# Reading a designed interface on a phage terminase subunit

The target is the terminase small subunit from Rubrivirga marina, possibly one domain of it. Proteins of this family help phages recognise their DNA for packaging.

Target sequence: MGSKRRRRLAGDRLETTARGEAEPRPFDLASPPRHLPLDEDAERLWRTHAPAAAERGDLDSATMMSFCLLCTQWSSVRSLLRRAHEAGDRGGLLTEQARAMVPDLIEQAEEWSLDGAVRADLASTAP

The binder is a small protein of two helices joined by a loop.

Starting binder sequence: EESEESRKLQHAKRFFRRMRRFFDPLFKALENLPDDDPALRKIFEDMMKQAKKFLQVILEFFR

Here is the predicted structure of the unmutated complex.
């Protein structure tokens, strides 16, 4: 990890981000593979958070299905909370279901350093 | 002792456990939904349909 990571000149970080000459290949996972079963909202979550996860080395071909599940879990809780808000008095079951799903969502998000983002997002969508 | 295949198996086991913890409550909730709210039922049915898609993709990915 040492010397190979520092193979480049002094501008390694700058060269990687500024030039982007090799950028498209490290970001093959910035968009979800087309065969993954993501809905629109989960896909947006992937596109939002995958670049940082890939840059940290957390997201790769071995972990991508776990990330897909995370995005789907997150999207599902968001949808339940949104629909519960729209349902008003009739939204109790949707809220209860969303609440039951949050602990596992947070636990999984922690593995991706996204638990803070999840908590903030869900607080903004709660009634 | 930890080969690439052993690591893949550990990832798969962890993934299926998390998938069950995510989807089992939805399945149970769907079984207990009142019949007088088809919009609510559709929400849970769509989530279960997504679970089936996940299962098919996972079987392909980890075979």

The site on the target is mostly helical. One stretch, from T63 to L80, offers a mix of greasy and small polar residues: M65, C68, L69, T72, S76 and L80. Another runs from R83 through L93, L94, Q97 and M101 to an acidic end at D104, E107 and E111. A loop around P37 borders the site. In the starting model, binder helix 1 lays F15, M19 and F22 against the first stretch and points R18 and R21 at the acids. Helix 2 brings I43, F44, M47, F54 and V57.

All structures and outcomes here are computed, not measured, so real binding could turn out differently. Each round mutates the parent sequence, meaning the best design so far.

## Round 1: F15W, R18Y, L26R

With F15W, R18Y and L26R, the binder is expected to bind far less tightly, so the parent sequence stays. All of these sit on helix 1. In the parent, F15 packs against the target's M65, S66 and L69, R18 forms a salt bridge with E111 and rests on Q108, and L26 lies on Q97. The mutant has no reliably predicted placement, so its new contacts can't be read. Tyrosine's lack of positive charge opposite E111 may contribute, but the mutations were not separated.

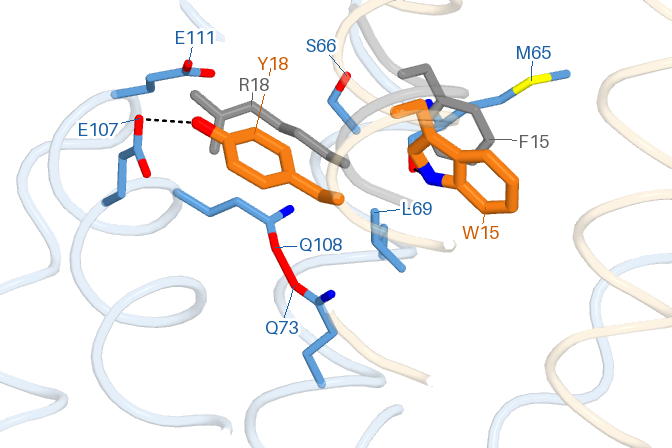
Close-up of F15W and R18Y, with the old side chains in gray, the new ones in orange and target residues including M65, L69, Q108 and E111 in blue. The close-ups each come from a single predicted structure, whose polar contacts are dashed; the text follows the consensus of the predictions, so the two can differ.

## Round 2: D37S, F44H, I58Y

Adding D37S, F44H and I58Y to the binder should make binding no different, and the parent sequence is kept. In the linking loop, D37 has a salt bridge with the target's R90, which serine loses. On helix 2, F44 packs on L94 and Q97, while H44 holds no lasting contact. Further along, Y58 only grazes M65, where I58 packed firmly. The contacts don't explain why these losses cost nothing in the prediction.

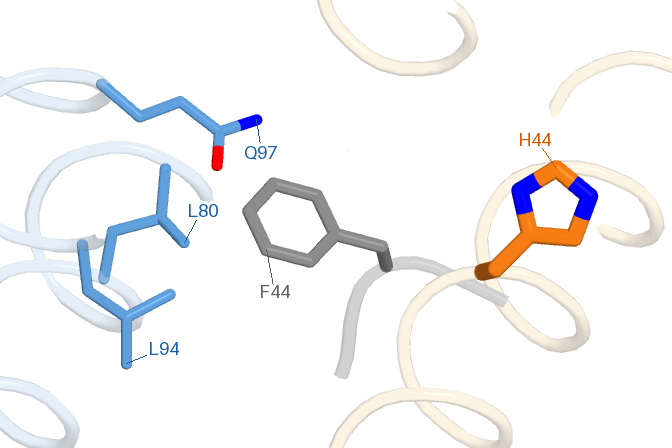
Close-up of F44H, with the target's L80, L94 and Q97.

## Round 3: S3T, M19L, F54H

The predicted outcome for S3T, M19L and F54H, with the parent sequence as the point of comparison, is a large gain. All three mutations carry forward. Residue 3, near the start of helix 1, touches nothing before or after. L19 packs on the target's L69 just as M19 did. On helix 2, H54 keeps F54's packing on P37, C68, L69 and T72 and adds a hydrogen bond to T72. The salt bridge from D37 to R90 disappears. Histidine is both flat and polar, which probably suits this mixed patch, though the round doesn't isolate it.

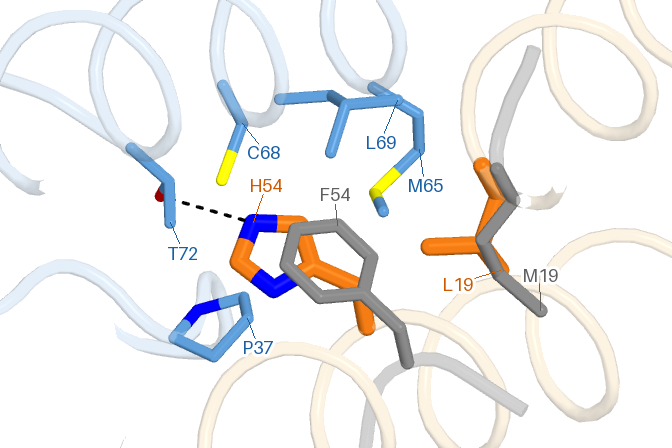
Close-up of M19L and F54H, with the target's P37, M65, C68, L69 and T72.

## Round 4: I43L, F44R, H54W

Modelled target engagement with I43L, F44R and H54W is greatly reduced relative to the parent sequence, which remains in place. All three positions are on helix 2. L43 still packs on the target's R83 and L94, and W54 keeps the old contacts of H54, including the T72 hydrogen bond, while adding M65. R44, however, loses F44's packing on L94 and Q97. Elsewhere, R18 trades its salt bridge with E111 for a hydrogen bond to Q108, and L40 comes off L94. A charged arginine is probably a poor stand-in for an aromatic ring beside L94, but the blame can't be assigned to it alone.

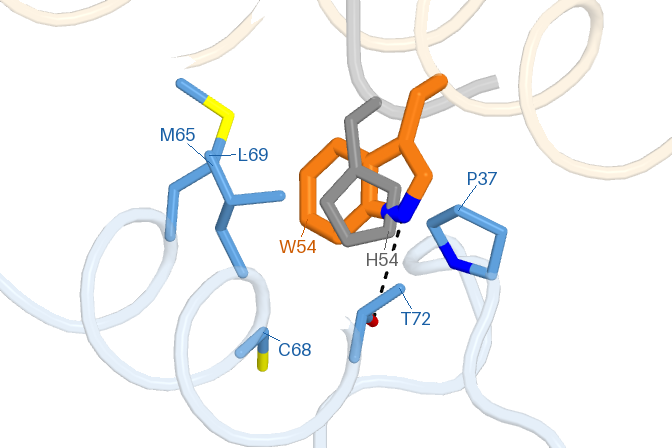
Close-up of H54W, with the target's P37, M65, C68, L69 and T72.

## Round 5: F15H, R17K, F44L

Per the model, F15H, R17K and F44L together probably lower affinity for the target, so the parent sequence stands. On helix 1, H15 still packs on the target's M65 and L69 but loses S66; residue 17 touches nothing in either version. On helix 2, L44 keeps Q97 and gives up L94. K8 gains packing on A62, while I58 comes away from M65. The likely reason is that the smaller side chains at 15 and 44 cover less of the greasy surface.

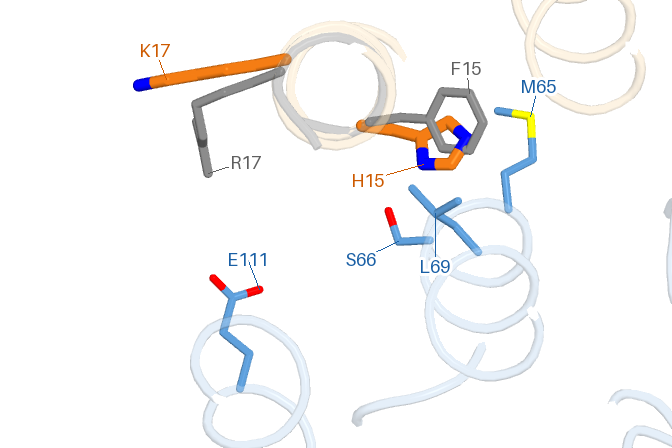
Close-up of F15H and R17K, with the target's M65, S66, L69 and E111.

## Round 6: F22L, Q50E, F61A

In silico, F22L, Q50E and F61A should lower affinity for the target by a wide margin, and the parent sequence is retained. F22, on helix 1, packs across the target's L69, T72, Q73, S76 and M101; L22 reaches only M101. On helix 2, the side chain of Q50 hydrogen-bonds to the backbone of P37, whereas E50 bonds to S76 and S79 and packs on S76 and L80. Residue 61, near the end of that helix, moves from M64 to M65. The whole binder sits differently, so these are not simple swaps. Leucine's smaller size may explain part of what is lost at 22.

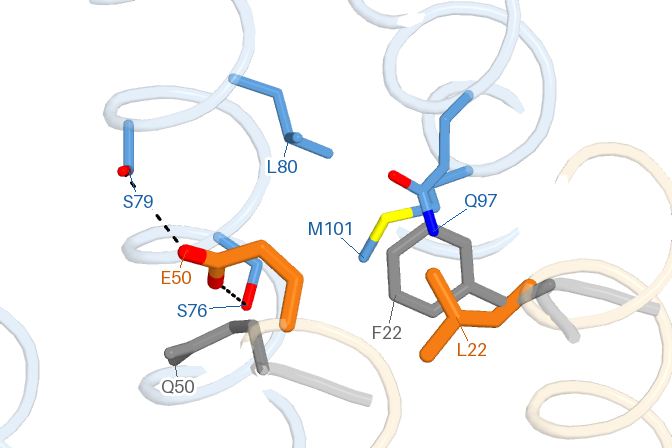
Close-up of F22L and Q50E, the old binder laid onto the new pose, with the target's S76, S79, L80, Q97 and M101.

## Round 7: R14K, L26Y, V57N

With R14K, L26Y and V57N, the binder is predicted to bind much less tightly; the parent sequence is unchanged. On helix 1, K14 preserves R14's salt bridge with the target's E111, and Y26 packs on M101 where L26 had only grazed Q97. On helix 2, V57 packs on P37 and M65, but N57 merely skims L36 and P37. The binder also shifts: R7 and K8 reach A62 and P25 reaches M101, while F15 loses S66, F22 loses T72, and Q50 loses its bond to the P37 backbone. Polar asparagine is probably a weak replacement for valine against P37 and M65.

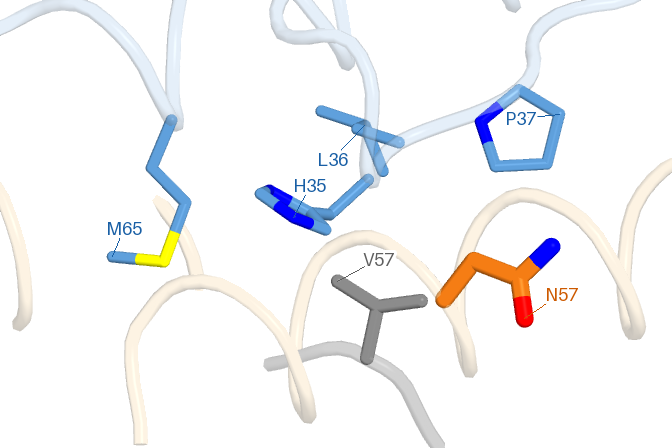
Close-up of V57N, with the target's H35, L36, P37 and M65.

## Round 8: H11L, L26Q, A29T

Adding H11L, L26Q and A29T to the binder should make binding much weaker, so the parent sequence holds. All three lie on helix 1. H11 packs on the target's T63, and L11 has no steady contact. Q26 grazes Q97 and M101, little different from L26. T29 gains a hydrogen bond to Q97. Elsewhere, D37 regains its salt bridge with R90 and H54 loses L69. These modest changes don't account for so large a predicted drop.

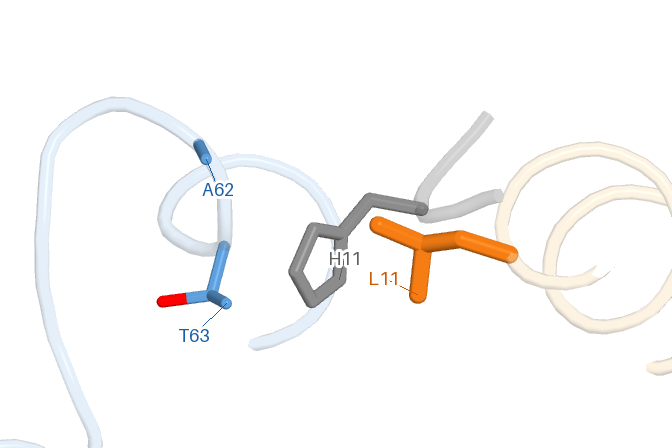
Close-up of H11L, with the target's A62 and T63.

## Round 9: I43L, F44R, M47F

The predicted outcome for I43L, F44R and M47F, with the parent sequence as the point of comparison, is a loss, and nothing carries forward. On helix 2, L43 again keeps the target's R83 and L94, and F47 keeps M47's packing on S76 and L80. R44 again loses L94 and Q97. R18 gains a hydrogen bond to Q108, A29 packs on Q97 and L33 on L93, but L19 leaves L69 and H54 leaves both C68 and L69. As in round 4, arginine's charge beside L94 is a plausible but unisolated cause.

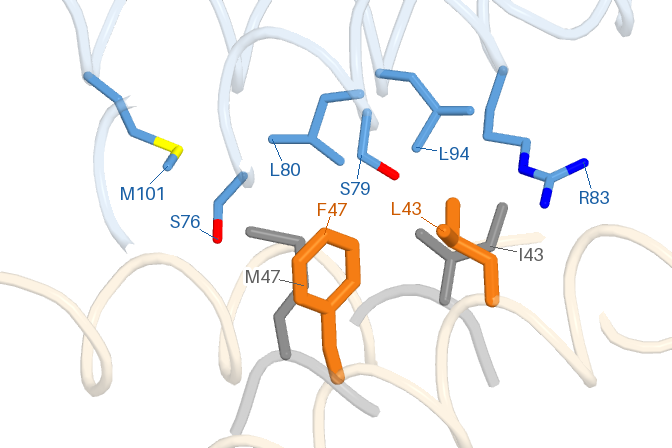
Close-up of I43L and M47F, with the target's S76, S79, L80, R83, L94 and M101.

## Round 10: R14Q, K53I, H54Q

Modelled target engagement with R14Q, K53I and H54Q is far poorer than in the parent sequence, which stays. On helix 1, Q14 gives up R14's salt bridge with the target's E111. On helix 2, I53 packs on P37 as K53 did. Q54 keeps the hydrogen bond to T72 but loses the packing on P37, C68, L69 and T72. R7 picks up A62. Glutamine offers polarity without a ring, which probably leaves the patch around residue 54 poorly covered.

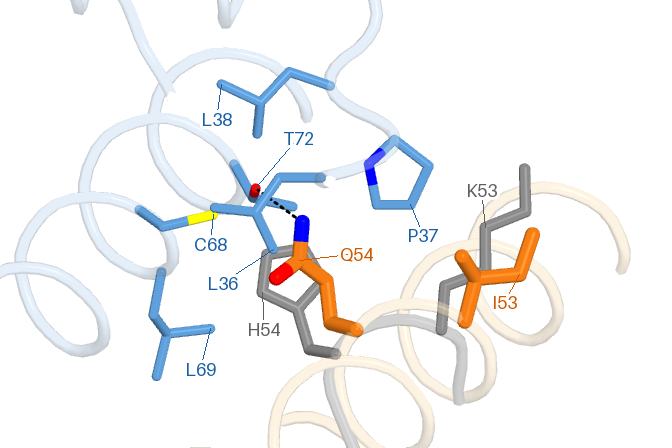
Close-up of K53I and H54Q, with the target's L36, P37, L38, C68, L69 and T72.

## Round 11: L26Y, L33F, F61V

Per the model, L26Y, L33F and F61V probably lower affinity for the target substantially, leaving the parent sequence in place. Y26 on helix 1 packs on the target's M101, and F33 in the loop packs on L93, which L33 only brushed. At the end of helix 2, residue 61 moves from M64 to H35. P25 gains M101, F44 gains L93 and D37 regains R90. In exchange, F15 loses S66, F22 loses T72 and Q50 loses the P37 backbone. Round 7 shows the same losses and shares L26Y, so the bulkier tyrosine may be disturbing the fit.

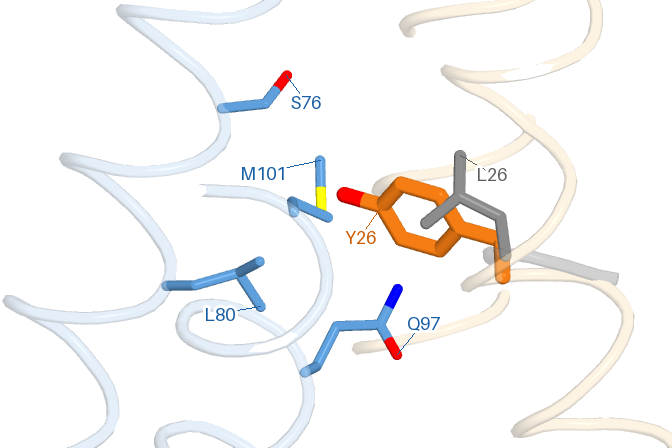
Close-up of L26Y, with the target's S76, L80, Q97 and M101.

## Round 12: E1Y, L19I, L26F

In silico, E1Y, L19I and L26F should lower affinity for the target sharply, and the parent sequence remains. E1, at the chain's start, touches nothing. On helix 1, L19 packs on the target's L69 and L26 grazes Q97. The model can't place the mutant dependably, so there are no trustworthy new contacts and no clear explanation.

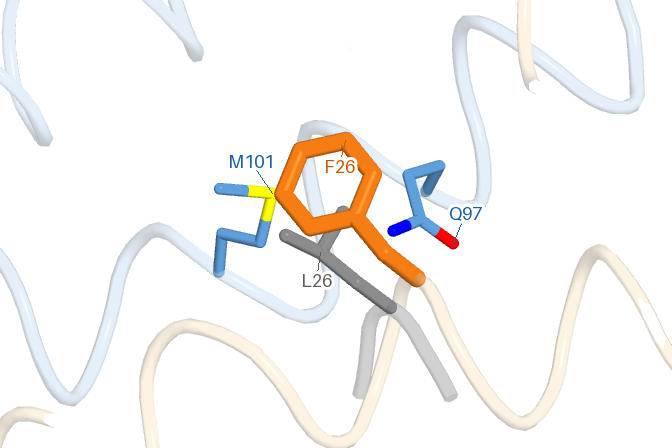
Close-up of L26F, with the target's Q97 and M101.

## Round 13: L26A, I43L, V57I

With L26A, I43L and V57I, the binder is expected to bind far less tightly, so the parent sequence is kept. L26 on helix 1 only grazes the target's Q97; on helix 2, I43 packs on R83 and L94, and V57 on P37 and M65. Again the mutant's placement is too uncertain to read. The swaps at 43 and 57 keep greasy side chains, so the parent's contacts alone don't explain the drop.

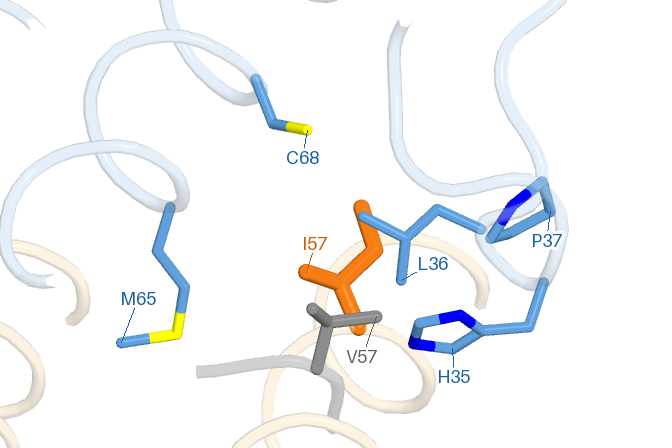
Close-up of V57I, with the target's H35, L36, P37, M65 and C68.

## Round 14: L40T

Adding L40T to the binder should make binding tighter, and the mutation carries forward. L40, early in helix 2, packs on the target's L93 and L94; the shorter, more polar T40 barely meets L94. This mutation is tested alone, so the predicted gain belongs to it, but the contacts don't say where it comes from.

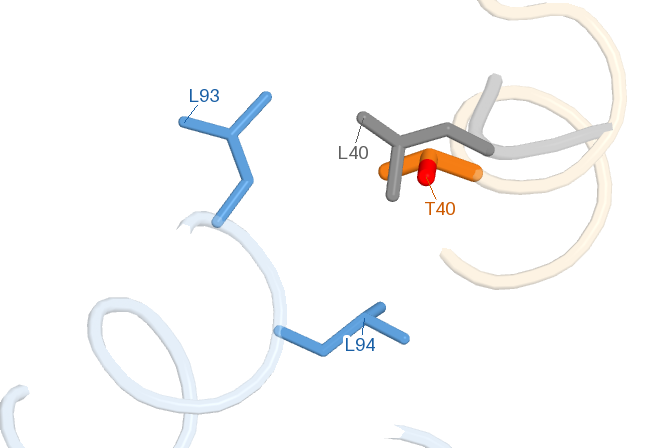
Close-up of L40T, with the target's L93 and L94.

## Round 15: K8I, A39G, D46K

The predicted outcome for K8I, A39G and D46K, with the parent sequence as the point of comparison, is a gain. All three join the parent. On helix 1, I8 grazes the target's A62 much as K8 did. On helix 2, residues 39 and 46 have no steady contact before or after. The only listed change is that T40 now packs on L94, too little to explain the result or share out the credit.

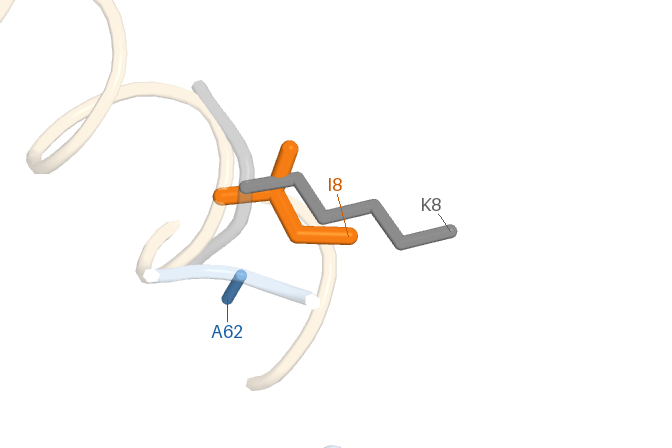
Close-up of K8I, with the target's A62.

## Round 16: P25G

Modelled target engagement with P25G is comparable to that of the parent sequence, which stays. Both P25 and G25, on helix 1, only graze the target's Q97. Nearby, R21 stops packing on D104, and F22 loses T72 and S76. Why these losses leave the prediction level is not clear from the contacts.

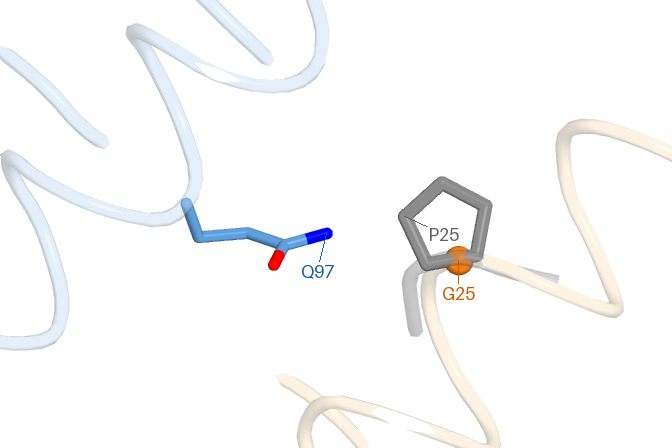
Close-up of P25G, with the target's Q97.

## Round 17: M47F

Per the model, M47F probably lowers affinity for the target by a large margin, so the parent sequence is unchanged. M47, on helix 2, packs on the target's S76, L80 and M101. F47 keeps S76 and L80, adds S79 and loses M101. R7 gains A62, while K46 now lies near R83, and these like charges probably repel. With no other mutation present, the predicted loss belongs to M47F.

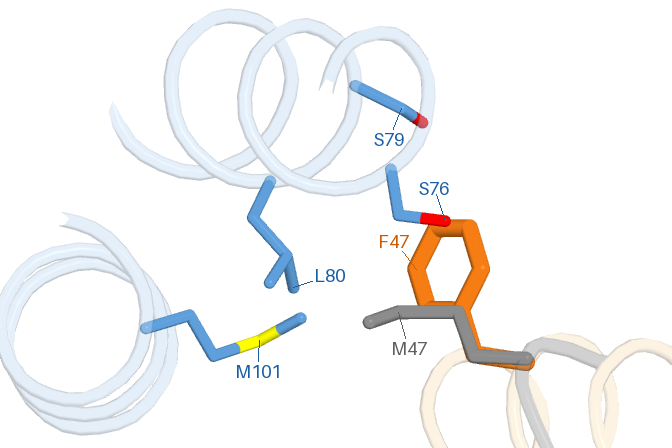
Close-up of M47F, with the target's S76, S79, L80 and M101.

## The best design

The best design is the one from round 15. It combines S3T, K8I, M19L, A39G, L40T, D46K and F54H, and is predicted to bind far better than the starting binder.

Final binder sequence: EETEESRILQHAKRFFRRLRRFFDPLFKALENLPDDDPGTRKIFEKMMKQAKKHLQVILEFFR

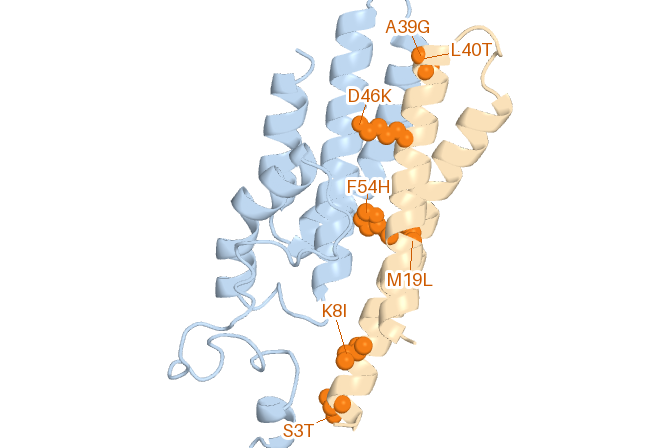
The whole final complex, with the target in pale blue, the binder in pale orange and the side chains that differ from the start as orange spheres.

## What this target wants from a binder

On helix 1, the predictions favor keeping phenylalanine at 15 and 22, to cover M65, L69, T72 and M101, and leucine at 19, against L69. They also favor basic residues at 18 and 21, facing D104, E107 and E111. Every replacement of L26, whether charged, polar, aromatic or small, came in a losing combination. Leaving it alone is the cautious choice, though it was never tested by itself.

On helix 2, position 54 seems to need a side chain that packs and also hydrogen-bonds to T72. Histidine does both in the final model; tryptophan and glutamine appeared only in losing groups. M47 has the clearest support, because phenylalanine lost there on its own. Greasy residues at 43 and 57 suit R83, L94, P37 and M65, and Q50 is worth keeping for its bond to the P37 backbone. Position 44 is less settled: arginine and leucine appeared in losing sets, yet histidine passed without a predicted cost.

The predictions advise against putting arginine beside L94, or trimming the aromatic residues that cover the greasy surface. They also warn against counting contacts as a guide to affinity: L40T gave up packing and was still predicted to gain.